# Design review: a helical minibinder against a ComK family protein

The target is a ComK family protein from Acholeplasmataceae, and the sequence shown may be one domain of it. ComK proteins are best known as regulators of DNA uptake in Bacillus.

Target sequence: MKYIINTASGCTVFNQKEETYFITQLTFIKKLCEKHLFTLEGYLKSVKKHLKISYKIPIVINESLILFSTQAFRDYENIWINYANIEKTIFFKNQTKIIFFDKTELTIKITEEQYANIVHKINEIRHYKLSLK

The starting design was an 84-residue minibinder built mostly of helices. Its modelled placement on the target was too uncertain to say which residues met, so it offered no contacts to reason from. Each trial changed one or two binder residues in the best design so far, called the working design here. Structures and outcomes alike were computed, by predicting each complex and judging its interface; nothing was measured.

Starting design: GEALLTAAEQAEAEYIVFKYLHLIHDNEDDEEQMEKALKKFKKEISKFGGAPAQIQRFIEEQINSGKFSEAFVAVLRKLLAVLQ

Backbone model:
Amino acid sequence: MKYIINTASGCTVFNQKEETYFITQLTFIKKLCEKHLFTLEGYLKSVKKHLKISYKIPIVINESLILFSTQAFRDYENIWINYANIEKTIFFKNQTKIIFFDKTELTIKITEEQYANIVHKINEIRHYKLSLK
Amino acid sequence: GEALLTAAEQAEAEYIVFKYLHLIHDNEDDEEQMEKALKKFKKEISKFGGAPAQIQRFIEEQINSGKFSEAFVAVLRKLLAVLQ
């Protein structure tokens, strides 16, 4: 999985091929979490409690599926991006170009600082999970 | 006559419809947030100078298009209702 965008009638998941669904990207994410045996709501509550992260919380499912949002979860312009599929990033003044391992590209309206904050949150969650005995 | 939306205004209005369609759908379990979103939708559409008939017709076309789930159609009907 590379990323998920909203469409007028649902969302599109970009993987090896595009797959269109008649549910919102948020609903797709909630169903994806449930498939991995947790609820999005329970995950967010736990991350807030243990890590004091409260905004645009990345969803770390496993080392091949690490999802972050570019906007608020319910924002129509939000894009969910799989950090685990990012090969390279190129920063411009007000935009970030993401290059995936299959060499496809996505330009998003986030700054280098905003992207760095996302990566920091991802790594805090990953580190926390690794520290559990 | 009546002023019509420009192509750019129509495109912006259509975007606003889909923005609030998703926002309201994703807040279906929070009546307070849904009511706030409906009020904001009405306010944003009002900036088009009283051309609600074109926007209402667009929403009606979406409802009848067969492109949307039953849940989305229910929300589209709420959006239509606040413009009437």

## Trial 1: p.Asp26Tyr/p.Phe72Gln

This pair of mutations gave a predicted loss, and the starting design remained the working design. Asp26 sat in the first helix and Phe72 in the fourth. One change replaced a negative charge with an aromatic ring; the other replaced a ring with a polar chain. Neither the old nor the new complex had a placement firm enough to show contacts at these positions, so the loss could not be traced to either residue.

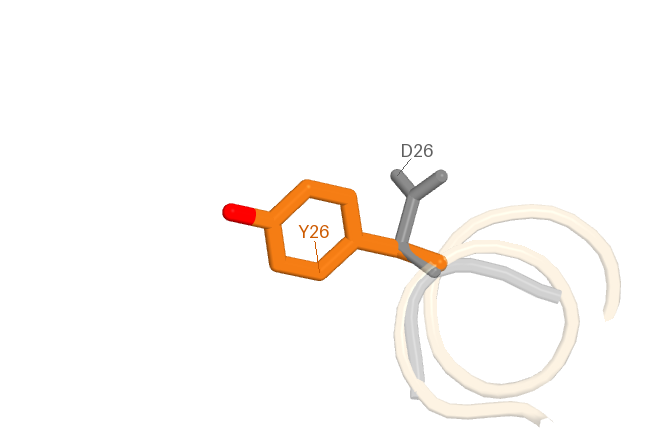
Close-up of p.Asp26Tyr, with the old binder laid onto the new pose, the old side chain in gray and the new one in orange; no target residue, which would be blue, is close enough to be drawn. In every panel, a dashed line is a polar contact in that particular model; the description keeps to bonds found in a majority of the models.

## Trial 2: p.Lys67Pro/p.Phe72Leu

The double mutant came out behind in the prediction and was not carried forward. Lys67 lay in the loop before the fourth helix, where proline removed a positive charge and stiffened the chain. At position 72, leucine stayed hydrophobic but gave up the aromatic ring. The placement was again too uncertain to reveal contacts before or after, and the two effects could not be separated.

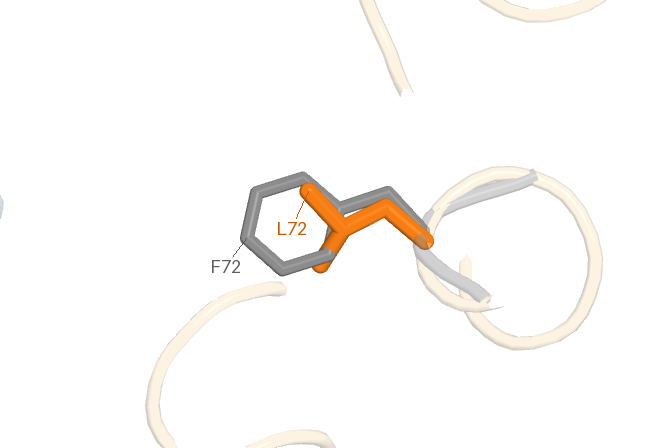
Close-up of p.Phe72Leu, with the old binder laid onto the new pose; no target residue is close enough to be drawn.

## Trial 3: p.Tyr15Leu/p.Phe68Leu

A predicted loss followed here too, so the working design stood. Tyr15 was in the first helix and Phe68 in the loop leading to the fourth. Both mutations swapped an aromatic side chain for a smaller aliphatic one, and the first also removed a hydroxyl. With no dependable contacts on either side of the comparison, the loss of aromatic character was only a possible reason.

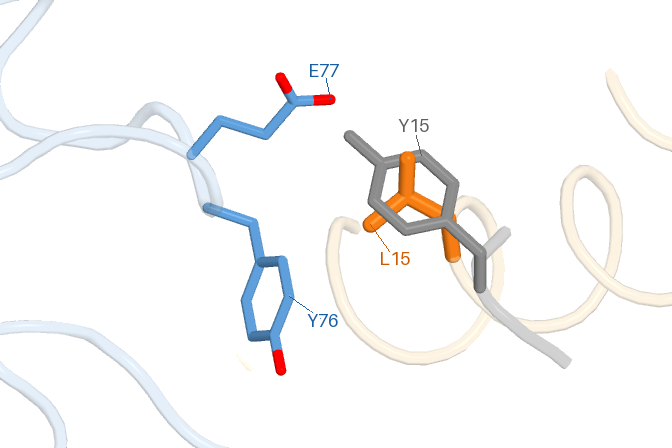
Close-up of p.Tyr15Leu, with the target's Tyr76 and Glu77 drawn.

## Trial 4: p.Phe68Tyr

This single mutation fell behind the working design in the prediction and was dropped. It kept the ring at loop position 68 and added a hydroxyl. Because it was made alone, the loss belonged to this change. The added polarity may have been unwelcome, but the uncertain placement gave no contact to support that.

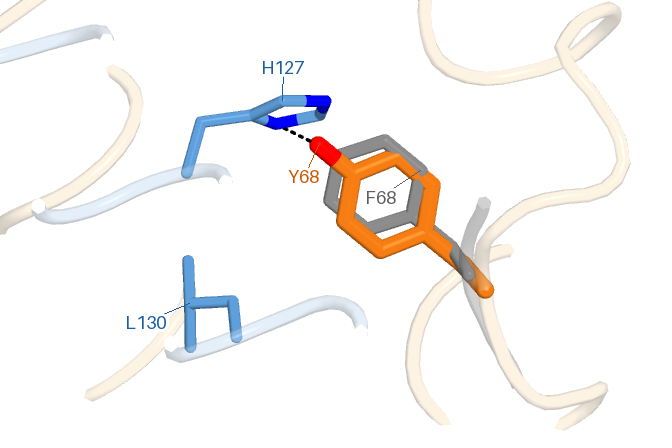
Close-up of p.Phe68Tyr, with the old binder laid onto the new pose and the target's His127 and Leu130 drawn.

## Trial 5: p.Asn27Leu

This mutation gave a predicted gain and became part of the working design. Position 27 was near the end of the first helix, where a polar side chain gave way to a hydrophobic one. The complex now had a placement clear enough to read, yet Leu27 itself held no lasting contact with the target. The gain was therefore attributable to the mutation, but not explained by its contacts.

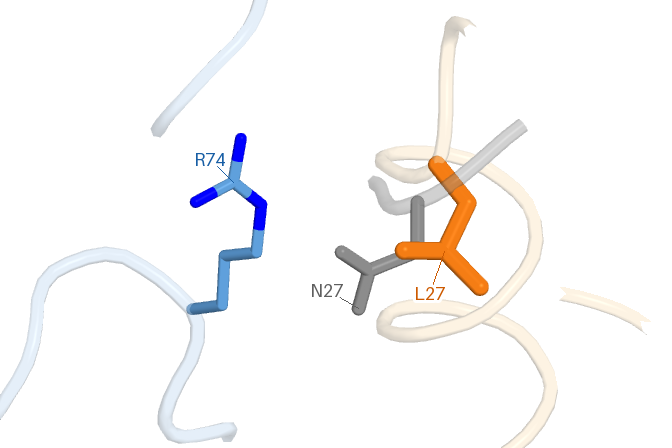
Close-up of p.Asn27Leu, with the target's Arg74 drawn.

## Trial 6: p.Phe68Tyr

Retried in the new working design, this mutation again came out behind, and Phe68 was kept. This time the starting point was legible: Phe68 rested against the target's Ser9. With tyrosine, the confident placement disappeared. The extra hydroxyl probably suited this spot less well than the plain hydrophobic ring, though the model did not show how it disturbed the fit.

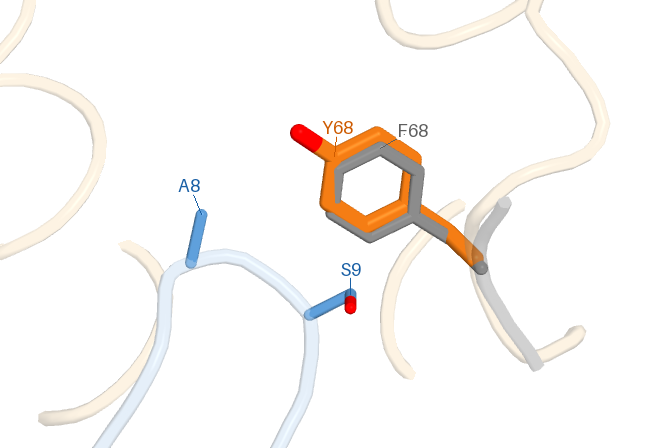
Close-up of p.Phe68Tyr, with the target's Ala8 and Ser9 drawn.

## Trial 7: p.Tyr15His

The mutant came out ahead in the prediction and was carried forward. In the first helix, Tyr15 had lain against the target's Tyr76 and Glu77 and formed a hydrogen bond with Glu77. His15 preserved all of these contacts. Elsewhere, the binder's Glu28 lost its salt bridge with the target's Lys30, so the contact list alone did not explain the gain. One possible reason is that histidine, which can carry a positive charge, suited the acidic Glu77.

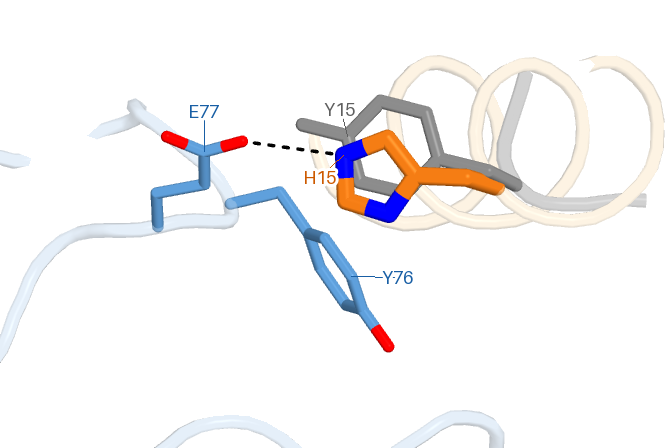
Close-up of p.Tyr15His, with the target's Tyr76 and Glu77 drawn.

## Trial 8: p.Leu23Phe/p.Phe72Tyr

Together these mutations produced a large predicted loss and were rejected. In the working design, Leu23 on the first helix covered the target's Arg74, while Phe72 on the fourth touched Ser9, Gly10 and Thr24. The larger ring at 23 and the added hydroxyl at 72 left the complex without a reliable placement. Either change could have upset a close fit, and the pair did not show which mattered more.

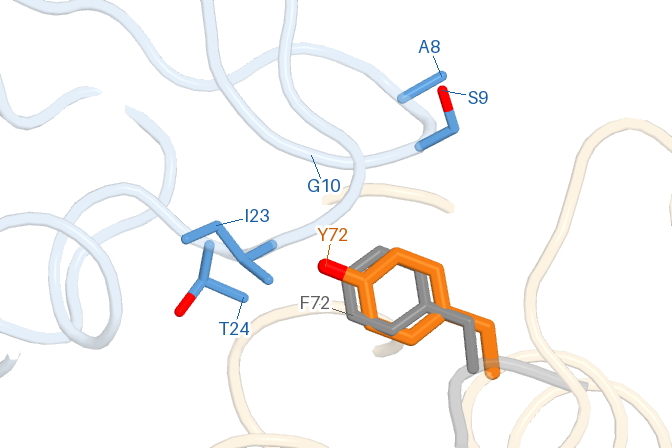
Close-up of p.Phe72Tyr, with the target's Ala8, Ser9, Gly10, Ile23 and Thr24 drawn.

## Trial 9: p.His25Ala/p.Pro52Val

This pair gave a predicted gain, and both mutations entered the working design. His25, in the first helix, had pressed against the target's Thr24; the much smaller Ala25 kept only a marginal contact. Position 52, in the third helix, had no lasting target contact with either residue. The contacts thus pointed to a small cost rather than a benefit, and the source of the gain remained unexplained and shared between the two.

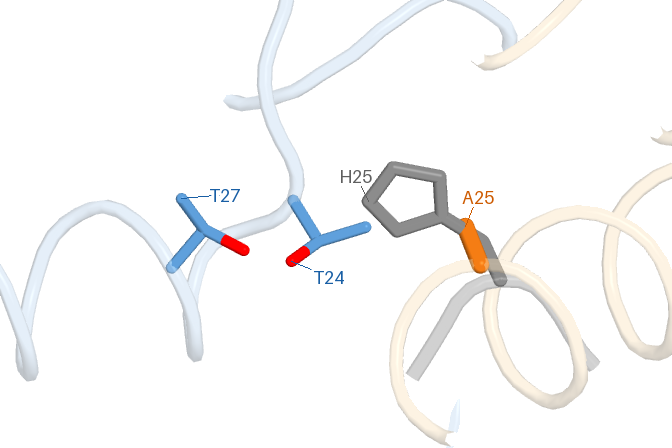
Close-up of p.His25Ala, with the target's Thr24 and Thr27 drawn.

## Trial 10: p.Lys47Gln

This mutation left the prediction essentially unchanged, and Lys47 was retained. The residue sat in the second helix, with no lasting target contact before or after losing its positive charge. A neutral result is what one would expect from a position away from the interface.

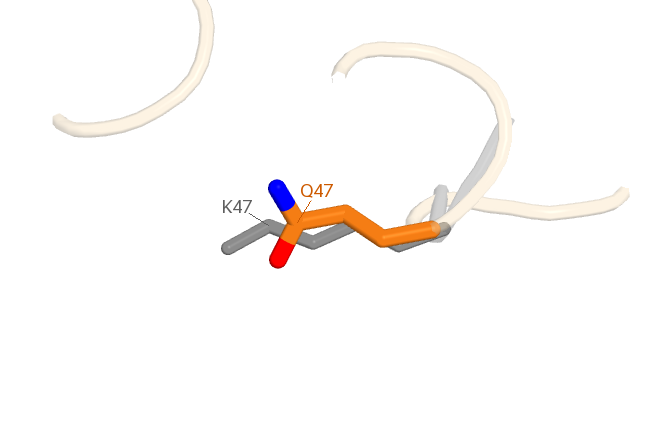
Close-up of p.Lys47Gln; no target residue is close enough to be drawn.

## Trial 11: p.Glu28Met/p.Gln54Glu

The double mutant came out ahead in the prediction, and both changes were carried forward. Glu28, in the loop after the first helix, had only a faint contact with the target's Lys30, and Met28 gave that up. Position 54, in the third helix, made no lasting contact in either form. Meanwhile the neighboring Leu27 now lay against the target's Arg74. That new contact may have helped, but the trial could not assign the gain to either mutation.

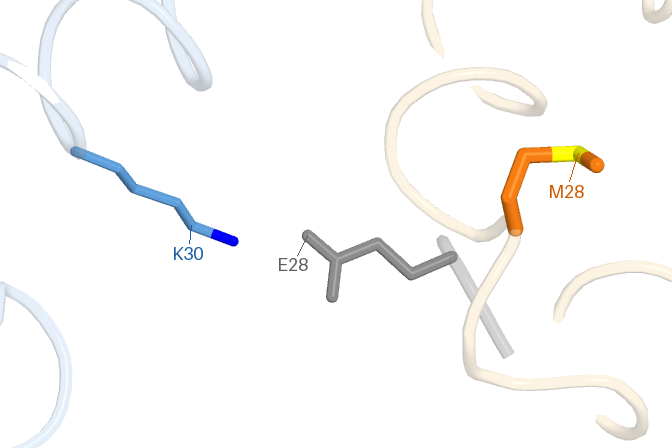
Close-up of p.Glu28Met, with the target's Lys30 drawn.

## Trial 12: p.Phe18Pro/p.Phe68Leu

The prediction dropped sharply, and the working design was left as it was. Phe18, in the first helix, had nestled against the target's Ala8 and Tyr76, and Phe68 against Ser9. Both replacements still reached those residues. What disappeared was a hydrogen bond from the binder's His22 to the backbone of the target's Ala8. Proline fits poorly inside a helix, so it may have disturbed the helix that carries His22, but the paired leucine prevented a firm assignment.

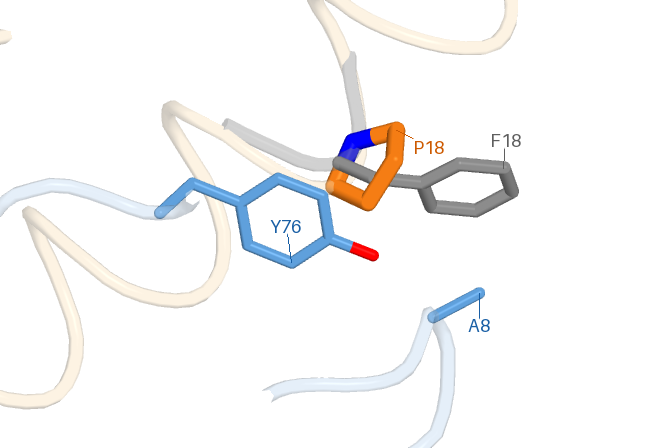
Close-up of p.Phe18Pro, with the target's Ala8 and Tyr76 drawn.

## Trial 13: p.Phe18Tyr/p.Leu23Asn

This combination was a predicted loss and was not adopted. Tyr18 still lay against the target's Ala8 and Tyr76, as Phe18 had. At position 23, also in the first helix, the contact with Arg74 faded to a slight touch. Polar asparagine probably covered the arginine's carbon chain less well than leucine, although the added hydroxyl at 18 could also have contributed.

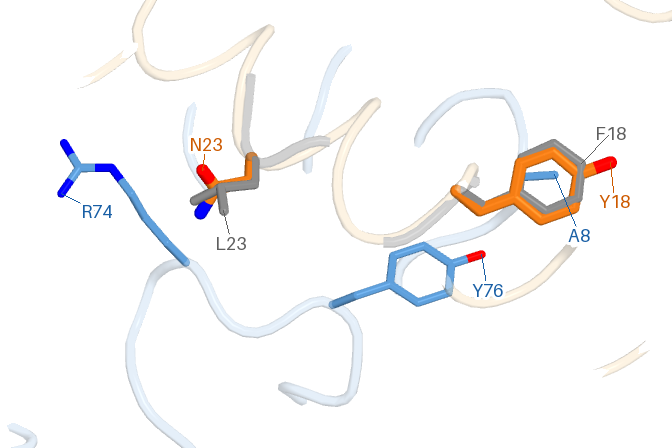
Close-up of p.Phe18Tyr/p.Leu23Asn, with the target's Ala8, Arg74 and Tyr76 drawn.

## Trial 14: p.Phe68Thr/p.Ser69Glu

These neighboring loop mutations brought a large predicted loss and were discarded. Thr68 lost the lasting contact that Phe68 had made with the target's Ser9. Glu69, by contrast, gained contact with Phe22, which Ser69 had only grazed. The new contact did not make up for the change overall; a small polar threonine probably could not replace the broad ring, but the pair left some doubt.

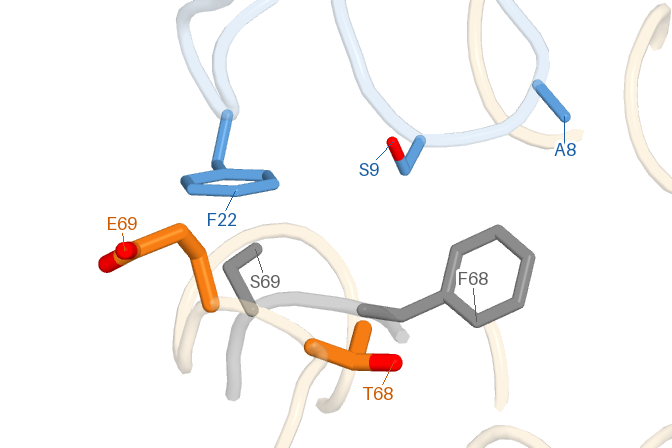
Close-up of p.Phe68Thr/p.Ser69Glu, with the target's Ala8, Ser9 and Phe22 drawn.

## Trial 15: p.Leu27Gln/p.Phe68Tyr

The pair came out behind in the prediction, so Leu27 and Phe68 stayed. Gln27 kept only a trace of leucine's contact with the target's Arg74, while Tyr68 still met Ser9. The binder's Lys19 also lost its contact with the target's Tyr76. Greater polarity at 27 probably weakened the cover over Arg74, but the shares of the two mutations could not be separated.

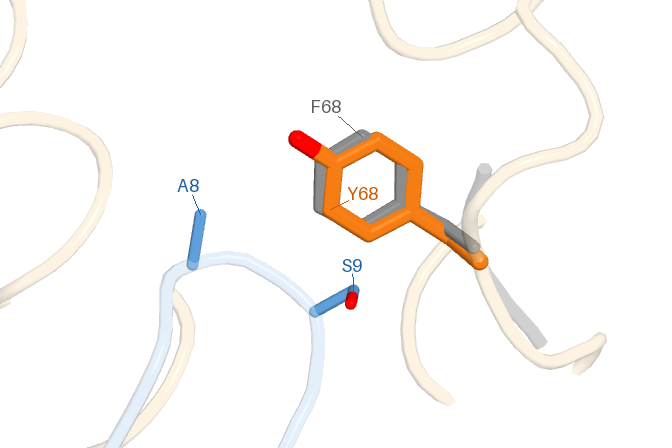
Close-up of p.Phe68Tyr, with the target's Ala8 and Ser9 drawn.

## Trial 16: p.Asp26Asn/p.Phe72Arg

This double mutation fell far behind in the prediction and was rejected. Asp26 had formed a hydrogen bond with the target's Thr24 and also touched Leu26 and Arg74; Phe72 had met Ser9, Gly10 and Thr24. No dependable placement survived. Asparagine removed a negative charge near Arg74, and arginine put a charged chain where a hydrophobic ring had been, so either could have contributed.

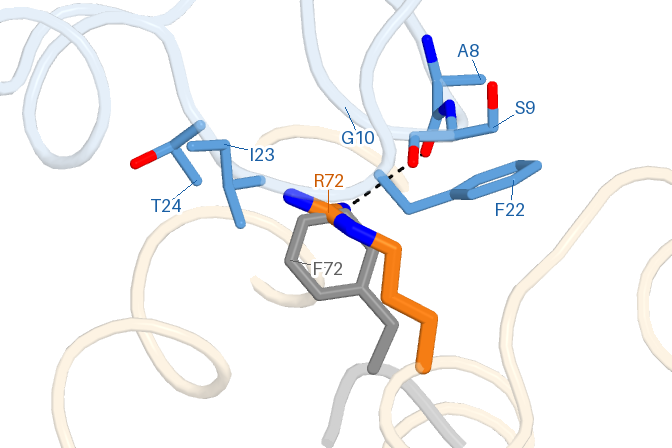
Close-up of p.Phe72Arg, with the target's Ala8, Ser9, Gly10, Phe22, Ile23 and Thr24 drawn.

## The resulting design

The best design overall was the working design left after Trial 11. It carried p.Tyr15His, p.His25Ala, p.Asn27Leu, p.Glu28Met, p.Pro52Val and p.Gln54Glu, and it was predicted to be far better than the start, with a confident interface.

Final design: GEALLTAAEQAEAEHIVFKYLHLIADLMDDEEQMEKALKKFKKEISKFGGAVAEIQRFIEEQINSGKFSEAFVAVLRKLLAVLQ

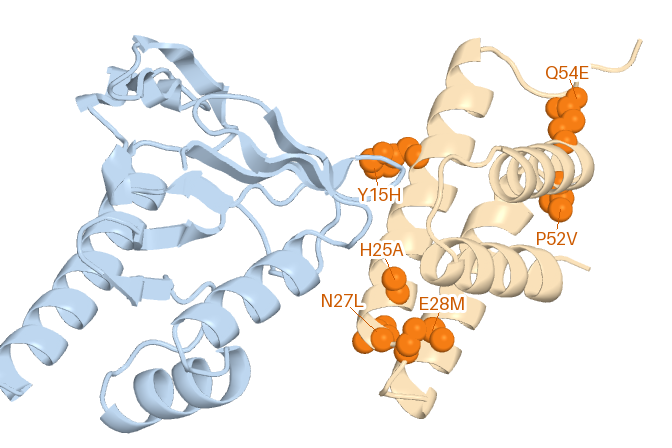
The whole final complex, with the target in pale blue, the binder in pale orange and the side chains that differ from the start shown as orange spheres.

## What this target wants from a binder

The predictions favored a first helix that carried most of the interface, supported by Phe68 and Phe72. His15 served Tyr76 and Glu77, and was the better partner there than tyrosine. Phe18 lay against Ala8 and Tyr76, and Lys19 also met Tyr76. His22 made hydrogen bonds to Asn6 and to the backbone of Thr7 and Ala8; it was never varied, so its importance is inferred from its contacts.

Around Arg74, the predictions favored leucine at 23 and 27, with Asp26 alongside and also bonded to Thr24. Leucine beat asparagine at 27 in a direct test; the evidence at 23 and 26 came only from paired mutations.

Position 68 wanted an unmodified phenylalanine against Ser9: tyrosine alone lost twice, and leucine and threonine lost in pairs. Phenylalanine also looked best at 72, beside Ser9, Gly10 and Thr24, since glutamine, leucine, tyrosine and arginine all lost, though always with a partner mutation.

The predictions advise against adding polarity at 27 or 68, and, less certainly, against proline at 18 or any tested replacement at 72. Contacts were not the whole story: the paired changes at 25 and 52, and at 28 and 54, were favored despite offering few contacts of their own.